# Side-chain choices in a minibinder for a histidine phosphatase family protein

A valine flanked by two aspartates stands at the start of a helix in the target, a histidine phosphatase family protein from Chloroflexota. It marks a site where hydrophobic groups lie among polar loops and several arginines.

Target sequence: MKHLIVVRHSVSQQEPGKSSHEWGLTDEGRARLTLLAEQVEKYKLTHIYAGPEPKMELTGQGLAAALGVACTTDNHLHETRRDTAPYFEDVDQFREAIKAAIDEPHALLYGEETFDDAYERVDTRIAELASIHEGQSFGVVTGGTVIALFVNRKAGLDTYKVWRSLRMPCYAVFTLPDLAFVELVTAPFKR

Starting binder, a 65-residue helical protein: MDKELKKEGKELLKKFKEFIKERKKESGPEAMQDNFNYYFELEYLIESGDEEGLKKIMEFIKSLI

A model of the two together, with the target as the first chain:
């Protein structure tokens, strides 16, 4: 049985005075990623694809290094896009925006894509990568909202409950080529 | 979970919420997204029973504010 591992990026360390592209993972974020790599070693992944955001790339590179495989940046694996969204005033406004988009995934409430569009973008790209890696297991690194959408559409789990439950990093497991849901491991660093 | 630690966590959660709101114009979008993620992590750990995790995130967030 072959598997897809869908990984939420680890914890970014803000570093004032540096560009966000130069920010590393926190010490805790690196330690958690080591534990995640140990748990997914059994899946025999042959490649890691990471979304283009710095914390996704760093997570993918760290995971790939621990597993002894290559990491490739993939521009389709980004988080739900909100570059044009209004500046959220606080965390409550951000949370309500997520809830609203979960409730109306077909509506362009803010940003550049609906939640339906985000799901289809990632689902389409994963299908292409599965074809390239026919008969092989591989991993992708992306954002928590994308994972919640993907798990909801593949397995019927409640999107907001999943979104709220995900820690950094974490992962979901699917079969290949069928993309049948196997498990969601929300906090792989808690033993 | 120690009741005093949980109370301190909730107090920090309130402070960090105000910090994020106060600094919204000065933070880039990547920093704001990270701050939201840190907030949700603290919120989760307060009710989780994970005292070690809660202490770690509290120390980290205190270093930001």
């Amino acid at each position: 049985m072959k598997h897809l591992i869908v990984v939420r990026h680890s914890v970014s360390q803000q570093e004032p005075g540096k560009s966000s592209h130069e920010w590393g993972l926190t010490d805790e974020g690196r330690a958690r990623l080591t534990l995640l790599a140990e748990q997914v070693e059994k899946y025999k992944l042959t490649h890691i694809y990471a979304g283009p955001e710095p914390k996704m790339e760093l997570t993918g590179q760290g995971l790939a290094a621990a597993l002894g495989v290559a990491c490739t940046t993939d521009n389709h694996l980004h988080e739900t896009r909100r570059d044009t969204a209004p500046y959220f005033e606080d965390v409550d406004q951000f949370r309500e925006a997520i809830k609203a988009a979960i409730d109306e995934p077909h509506a362009l409430l803010y940003g550049e894509e609906t939640f339906d569009d985000a799901y289809e973008r990632v689902d389409t790209r994963i299908a292409e990568l599965a074809s390239i890696h026919e008969g092989q297991s591989f991993g992708v690194v992306t954002g928590g909202t994308v994972i919640a959408l993907f798990v909801n559409r593949k397995a019927g789990l409640d999107t907001y409950k999943v979104w709220r439950s995900l820690r950094m990093p974490c992962y979901a497991v699917f079969t290949l080529p069928d993309l049948a849901f196997v498990e969601l491991v929300t906090a792989p660093f808690k033993r | 979970m120690d009741k005093e630690l949980k109370k301190e966590g909730k107090e920090l959660l309130k402070k960090f919420k105000e910090f994020i709101k106060e600094r919204k114009k000065e933070s880039g979008p990547e920093a704001m997204q990270d701050n939201f993620n840190y907030y949700f992590e603290l919120e989760y750990l307060i009710e989780s029973g994970d005292e070690e995790g809660l202490k770690k995130i509290m120390e980290f967030i205190k270093s930001l504010i």

All structures and binding effects described here are inferred by computation, not observed.

The binder's second helix makes most of the initial contacts, with the first and third helices on its flanks. Each trial introduces mutations into the baseline, the best design so far, and is compared with it. Mutated residues always belong to the binder.

## Trial 1. Positions 38, 40 and 44

The combination p.Tyr38Phe/p.Phe40Glu/p.Tyr44Asn is likely, relative to the baseline, to be highly detrimental to binding. All three positions lie in helix 2. Without a hydroxyl, Phe38 loses the hydrogen bond to the backbone of target Ser12 and packs against Val11 and Met168 instead. Glu40 trades hydrophobic contact with target Val91, Phe94 and Trp163 for salt bridges to Arg95 and Arg164, while Asn44 gives up the packing on Arg167. The binder shifts, and the new charge pairs apparently cannot repay these losses.

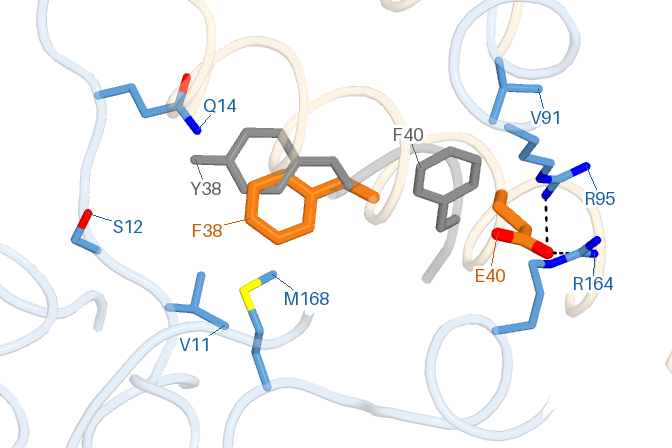
Mutations p.Phe40Glu and p.Tyr38Phe near target Ser12, Val91, Arg95 and Arg164, with old side chains gray, new ones orange and target residues blue. These views use one predicted model apiece and draw its polar contacts as dashes; a bond that most other predictions lack is treated as absent in the text.

## Trial 2. Positions 40 and 50

Consider p.Phe40Tyr/p.Asp50Val, which is predicted to weaken binding. Tyr40 retains the packing on target Val91, Phe94 and Arg95 and hydrogen-bonds to the Val91 backbone, but loses Trp163. In a binder loop, Val50 drops the contact that aspartate makes with target Lys190. Either loss could outweigh the added hydrogen bond, and the starting design stays.

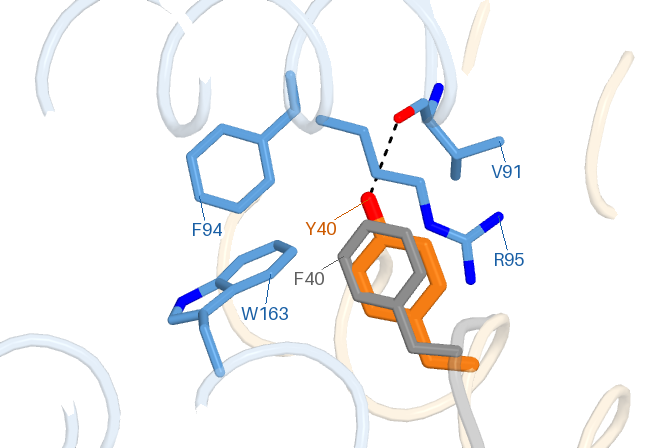
Mutation p.Phe40Tyr beside target Val91, Phe94, Arg95 and Trp163.

## Trial 3. Positions 24 and 34

The computed outcome of p.Lys24Ala/p.Asp34Asn is a more stable complex. In helix 1, Ala24 keeps the backbone hydrogen bond to target Tyr87 and the contact with Glu89, a residue that binder Lys25 and Met32 now also engage. In helix 2, Asn34 still hydrogen-bonds to target Ser12 but gives up the salt bridge to Lys55. Shortening residue 24 may let its neighbors settle against the target loop, although the two effects cannot be separated. Both mutations enter the baseline.

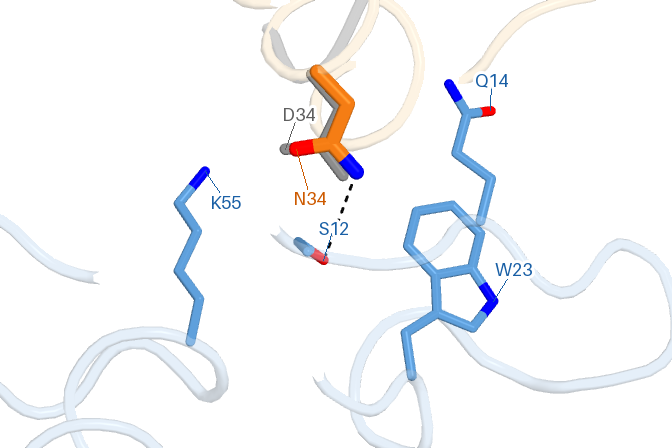
Mutation p.Asp34Asn among target Ser12, Gln14, Trp23 and Lys55.

## Trial 4. Positions 17, 20 and 39

With p.Lys17Arg/p.Ile20Phe/p.Tyr39Lys introduced, predicted affinity falls sharply. In the baseline, Lys17 and Tyr39 both rest on target Val91, Lys17 pairs with Asp92, and Ile20 only grazes Glu89. The variant cannot be placed reliably on the target, so its contacts are unknown. Larger side chains on helix 1 and a charge in place of an aromatic ring may disturb the fit around the valine.

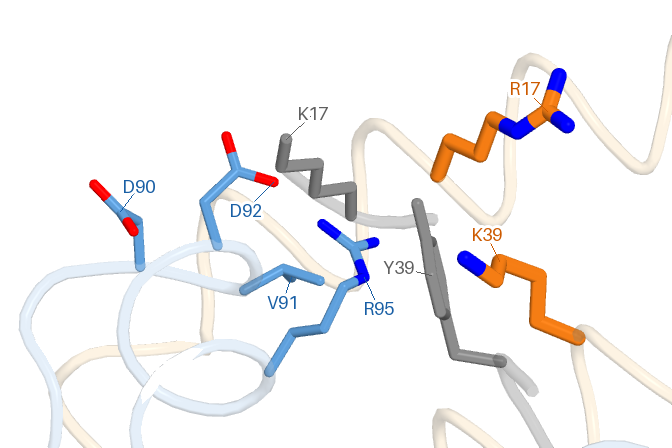
Mutations p.Tyr39Lys and p.Lys17Arg near target Asp90, Val91, Asp92 and Arg95.

## Trial 5. Positions 31 and 36

Binding under p.Ala31Glu/p.Phe36Ile is expected to be roughly preserved. Glu31 only brushes target Trp23, on which alanine packs. Ile36 keeps target Phe94 but lacks the ring's reach to Phe88, Asp90 and Val91, and binder Ile20 takes up contact with Val91. The large ring thus appears dispensable, but with no clear gain neither mutation is retained.

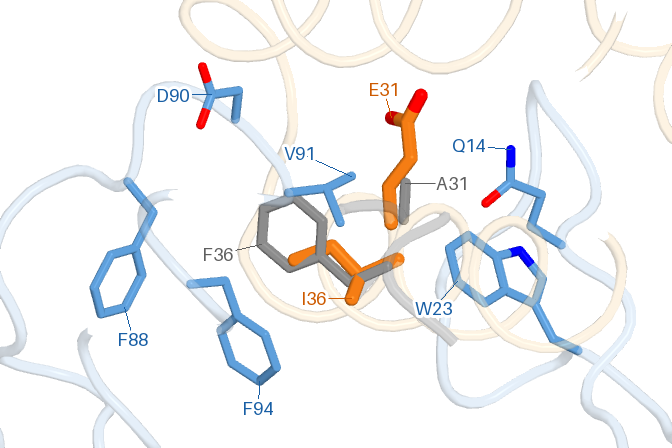
Mutations p.Phe36Ile and p.Ala31Glu with target Gln14, Trp23, Phe88, Val91 and Phe94.

## Trial 6. Positions 31 and 50

The bottom line on p.Ala31Arg/p.Asp50Tyr is that predicted binding is essentially unaffected. Arg31 keeps the packing on target Trp23 and adds a hydrogen bond to Gln14, while Tyr50 lies against Phe189 and Lys190. Meanwhile, binder Lys21 and Lys25 lose their salt bridges to target Asp90 and Glu89. The gains and losses may cancel, and the baseline is unchanged.

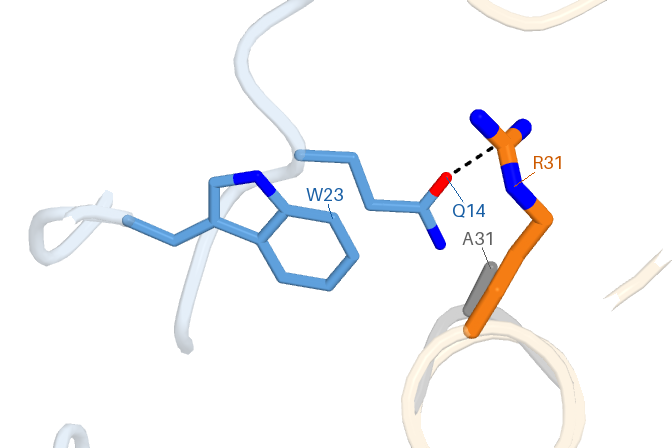
Mutation p.Ala31Arg beside target Gln14 and Trp23.

## Trial 7. Positions 17, 21 and 43

The set p.Lys17Leu/p.Lys21His/p.Glu43Leu is likely to be far less favorable for binding than the baseline. Each original residue forms a salt bridge with the target: Lys17 with Asp92, Lys21 with Asp90 and Glu43 with Arg95. No dependable binding arrangement emerges for the variant. The replacements are largely uncharged, which suggests that charge pairing around this target helix helps position the binder.

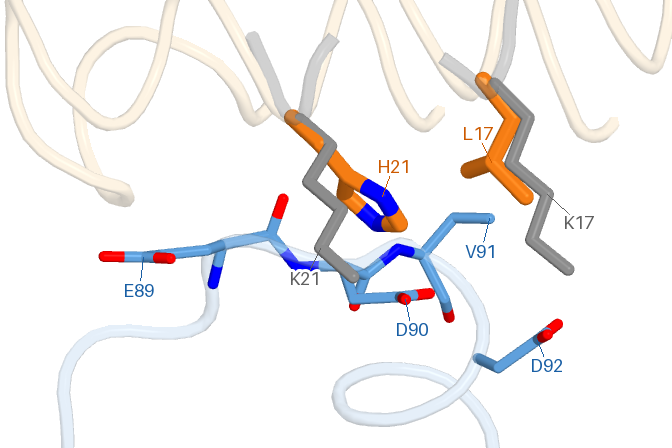
Mutations p.Lys17Leu and p.Lys21His, with the variant laid onto the earlier design's pose, near target Glu89, Asp90, Val91 and Asp92.

## Trial 8. Positions 17 and 25

Consider p.Lys17Leu/p.Lys25Leu, which is modelled as greatly worsening binding. Leu17 cannot pair with target Asp92 and scarcely reaches Val91. Leu25 packs on target Tyr87 instead of pairing with Glu89, and binder Lys21 also loses its bridge to Asp90. This acidic stretch appears to suit lysine, which offers both a hydrocarbon stem for packing and a positive tip.

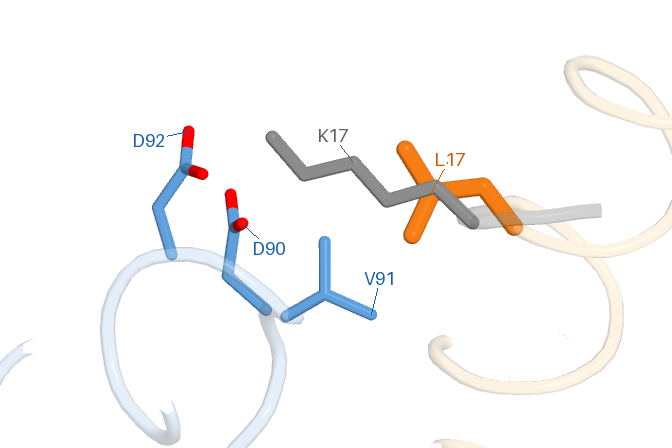
Mutation p.Lys17Leu facing target Asp90, Val91 and Asp92.

## Trial 9. Positions 36, 37 and 40

The predicted outcome of p.Phe36Ile/p.Asn37Asp/p.Phe40Ser is stabilization of the complex. Ile36 covers a smaller patch than the ring, but still packs on target Val91 and Phe94. Asp37 keeps the contact with target Met168 and adds a salt bridge to Arg8. Ser40 replaces aromatic packing with a hydrogen bond to target Arg95 and a backbone hydrogen bond to Arg167. Binder Glu30 also gains a bridge to target Arg82.

Smaller side chains may let helix 2 meet the arginines more closely. No mutation can be credited alone, and all three join the baseline.

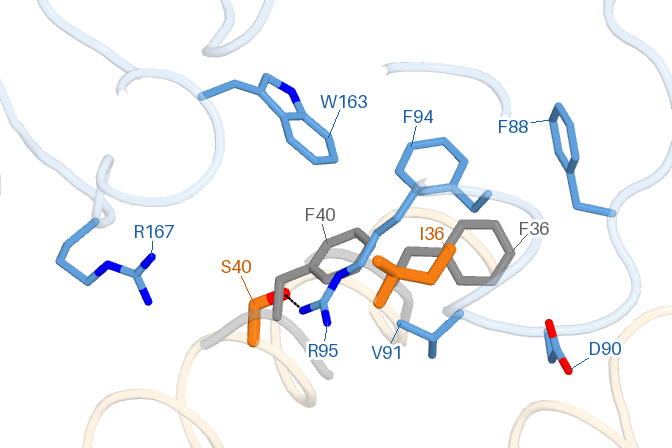
Mutations p.Phe40Ser and p.Phe36Ile with target Val91, Phe94, Arg95, Trp163 and Arg167.

## Trial 10. Positions 24 and 37

With p.Ala24Phe/p.Asp37Thr introduced, computed affinity drops steeply. Phe24 packs on target Tyr87 and Phe88 rather than Tyr87 and Glu89. Thr37 hydrogen-bonds to target Arg8 but cannot form the salt bridge. The binder moves, and its Tyr38 loses the bond to the target Ser12 backbone. Both the added bulk and the missing charge are plausible causes.

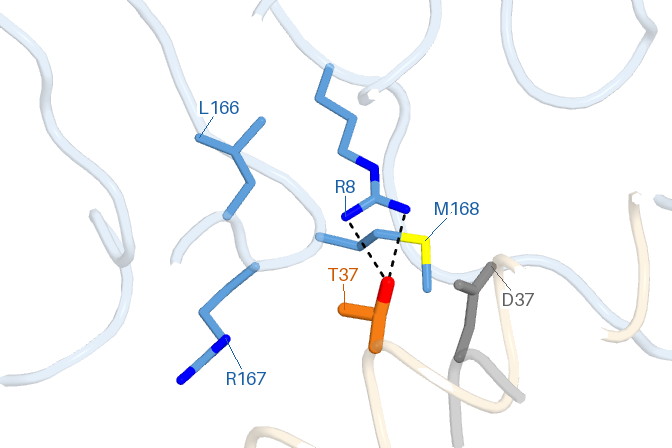
Mutation p.Asp37Thr among target Arg8, Leu166, Arg167 and Met168.

## Trial 11. Positions 30, 39 and 40

Binding under p.Glu30Asp/p.Tyr39Asp/p.Ser40Asn is predicted to be severely impaired. The shorter Asp30 keeps the bridge to target Arg82 but loses Lys55, Ser20 and Trp23, and lies near the like charge of Asp83. Asp39 abandons the packing of tyrosine on target Val91 and Arg95, while Asn40 loses the hydrogen bonds of serine. Side-chain reach and shape seem to matter here, beyond charge or polarity alone.

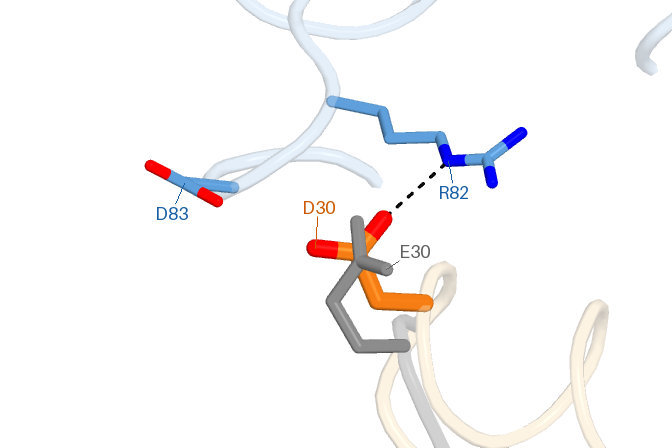
Mutation p.Glu30Asp near target Arg82 and Asp83, with the old binder laid onto the new pose.

## Trial 12. Positions 40 and 44

The bottom line on p.Ser40Gln/p.Tyr44Glu is poorer predicted binding. Gln40 keeps the hydrogen bonds to target Arg95 and Arg167 and adds packing on Trp163 and Arg164. Glu44 forms a salt bridge with target Arg167, against which tyrosine packs. These local contacts look favorable, but the binder shifts and loses others at target Tyr87, Trp23 and the Gln14 backbone, which may explain the cost.

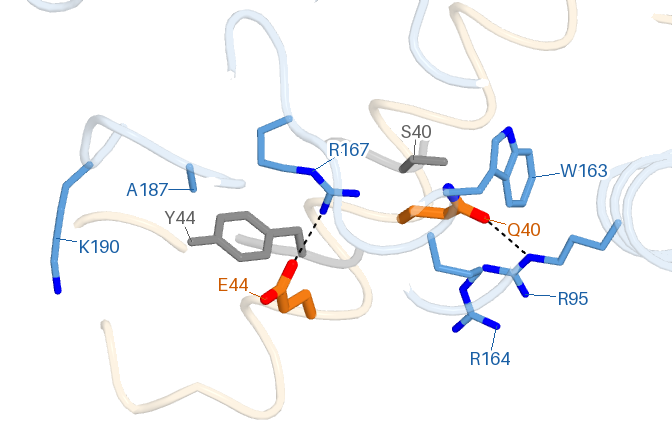
Mutations p.Ser40Gln and p.Tyr44Glu near target Arg95, Trp163, Arg164 and Arg167.

## Trial 13. Positions 33 and 56

The pair p.Gln33Arg/p.Lys56Gln is likely to be detrimental to binding. Gln33 hydrogen-bonds to target Arg82, whereas Arg33 packs against it and Phe94, bringing positive charges together. In helix 3, Gln56 cannot maintain the salt bridge to target Glu28. Both mutations reduce charge complementarity, a reasonable explanation for the decline.

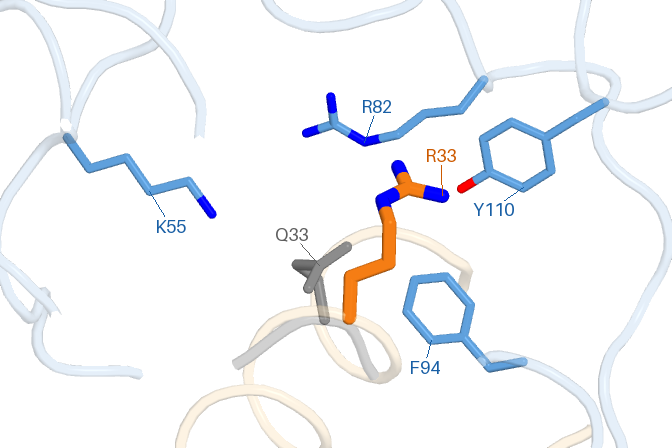
Mutation p.Gln33Arg near target Lys55, Arg82 and Phe94.

## Trial 14. Positions 25 and 34

Consider p.Lys25Gln/p.Asn34Asp, which is expected to worsen binding. Gln25 retains little of the lysine's packing on target Tyr87. Asp34 keeps the hydrogen bond to target Ser12 and restores the original bridge to Lys55, but binder Glu30 loses its own bridge to that lysine. The two acids may compete for one partner. This agrees with trial 3, though neither trial isolates position 34.

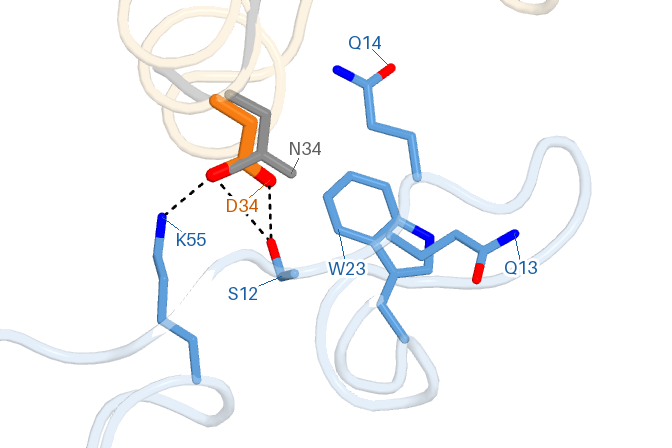
Mutation p.Asn34Asp among target Ser12, Gln14, Trp23 and Lys55.

## Trial 15. Positions 24 and 29

The modelled outcome of p.Ala24Val/p.Pro29Ser is a less stable complex. Val24 keeps contact with target Tyr87 but loses Glu89. Neither proline nor serine at position 29 touches the target consistently, yet neighboring Glu30 loses its packing on target Ser20 and Trp23. The branched valine may fit poorly, or removing proline may alter the start of helix 2.

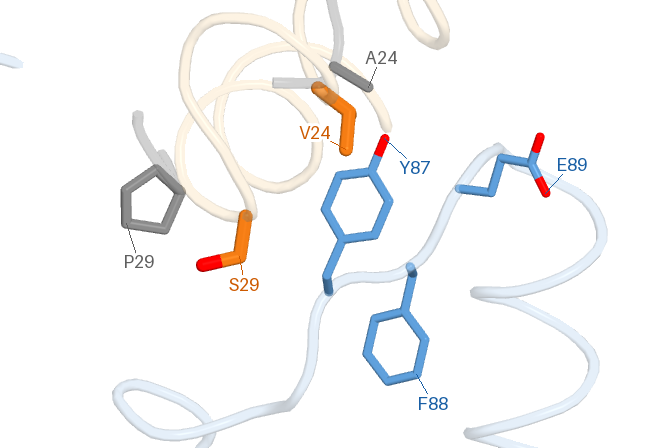
Mutations p.Ala24Val and p.Pro29Ser, with target Tyr87, Phe88 and Glu89.

## Trial 16. Positions 24 and 60

With p.Ala24Leu/p.Phe60Ser introduced, predicted affinity falls. Leu24 packs on target Tyr87 and Glu89 as alanine does, although binder Lys21 and Met32 lose contact with Asp90. In helix 3, Ser60 gives up the ring's packing on target Thr26. That loss may be responsible, or leucine may displace its neighbors.

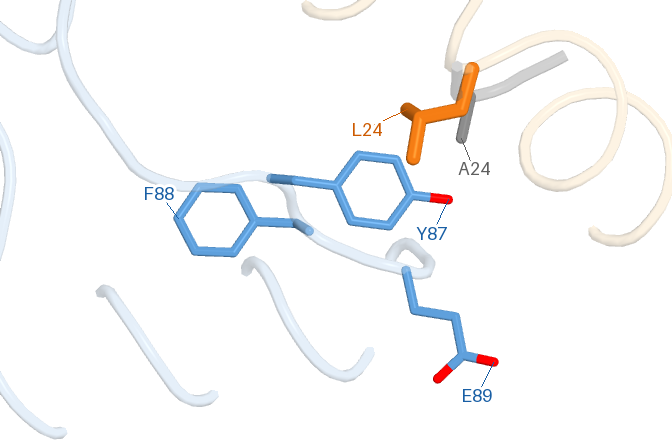
Mutation p.Ala24Leu beside target Tyr87, Phe88 and Glu89.

## Trial 17. Positions 31, 38 and 43

Binding under p.Ala31Gly/p.Tyr38Leu/p.Glu43Gln is computed to be impaired. Gly31 changes little at the interface, where alanine is already marginal, though glycine generally weakens helices. Leu38 loses the tyrosine's hydrogen bonds to the backbone of target Ser12 and Gln14, along with most of its packing. Gln43 exchanges salt bridges to target Arg95 and Arg164 for a hydrogen bond to Arg95. These weaker polar interactions probably contribute, and the baseline stands.

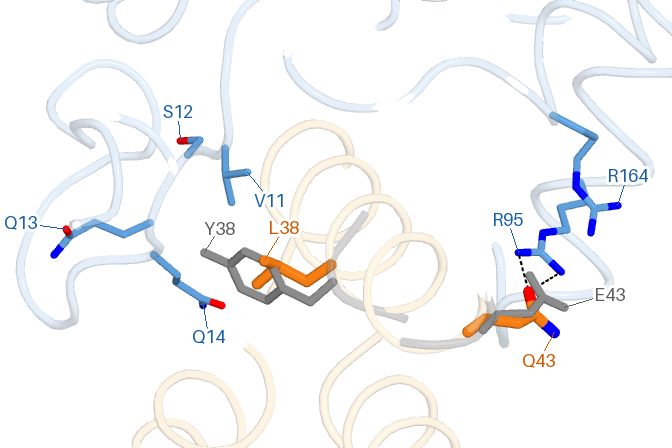
Mutations p.Tyr38Leu and p.Glu43Gln with target Val11, Ser12, Gln14, Arg95 and Arg164.

## The final design

The best design comes from trial 9 and carries p.Lys24Ala/p.Asp34Asn/p.Phe36Ile/p.Asn37Asp/p.Phe40Ser. It is predicted to bind far better than the starting design, and its interface is modelled with confidence.

Final sequence: MDKELKKEGKELLKKFKEFIKERAKESGPEAMQNNIDYYSELEYLIESGDEEGLKKIMEFIKSLI

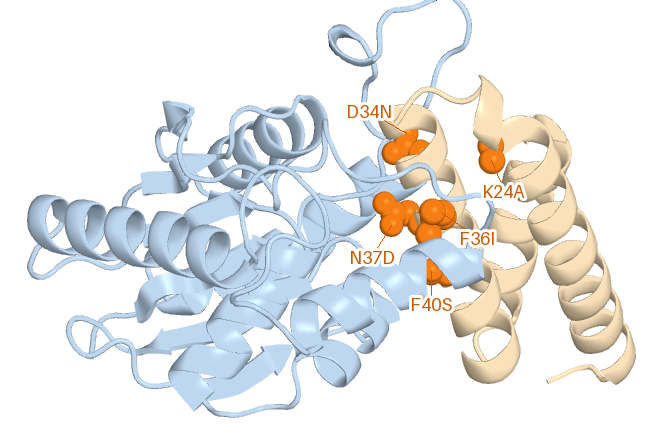
The whole final complex, with the target pale blue, the binder pale orange and side chains that differ from the start as orange spheres.

## What this target wants from a binder

Because mutations are tested in groups, individual preferences remain inferences. The predictions favor a second helix that meets the target's basic residues with acids: Glu30 for Lys55 and Arg82, Asp37 for Arg8, Glu41 for Arg32, and Glu43 for Arg95 and Arg164. Neutral hydrogen-bonding side chains fit between them, namely Gln33, Asn34 and a small Ser40.

Binder Ile20, Ile36 and Tyr39 cover target Val91. Binder Tyr38 supplies both a ring and a hydroxyl to the target loop from Val11 to Gln14, and Tyr44 rests on target Arg167. On the flanks, the predictions favor Lys17 opposite target Asp92, lysines at 21 and 25, and a small Ala24 against target Tyr87 and Glu89. Binder Lys56 and Phe60 complete the interface at target Glu28 and Thr26.

The predictions discourage enlarging Ala24 or Ser40, replacing Lys17 or the interface tyrosines, neutralizing Asp37 or Glu43, and placing a positive charge beside target Arg82. Positions 31 and 50 appear more tolerant. Throughout, a new contact seems worthwhile only if the rest of the interface stays well seated.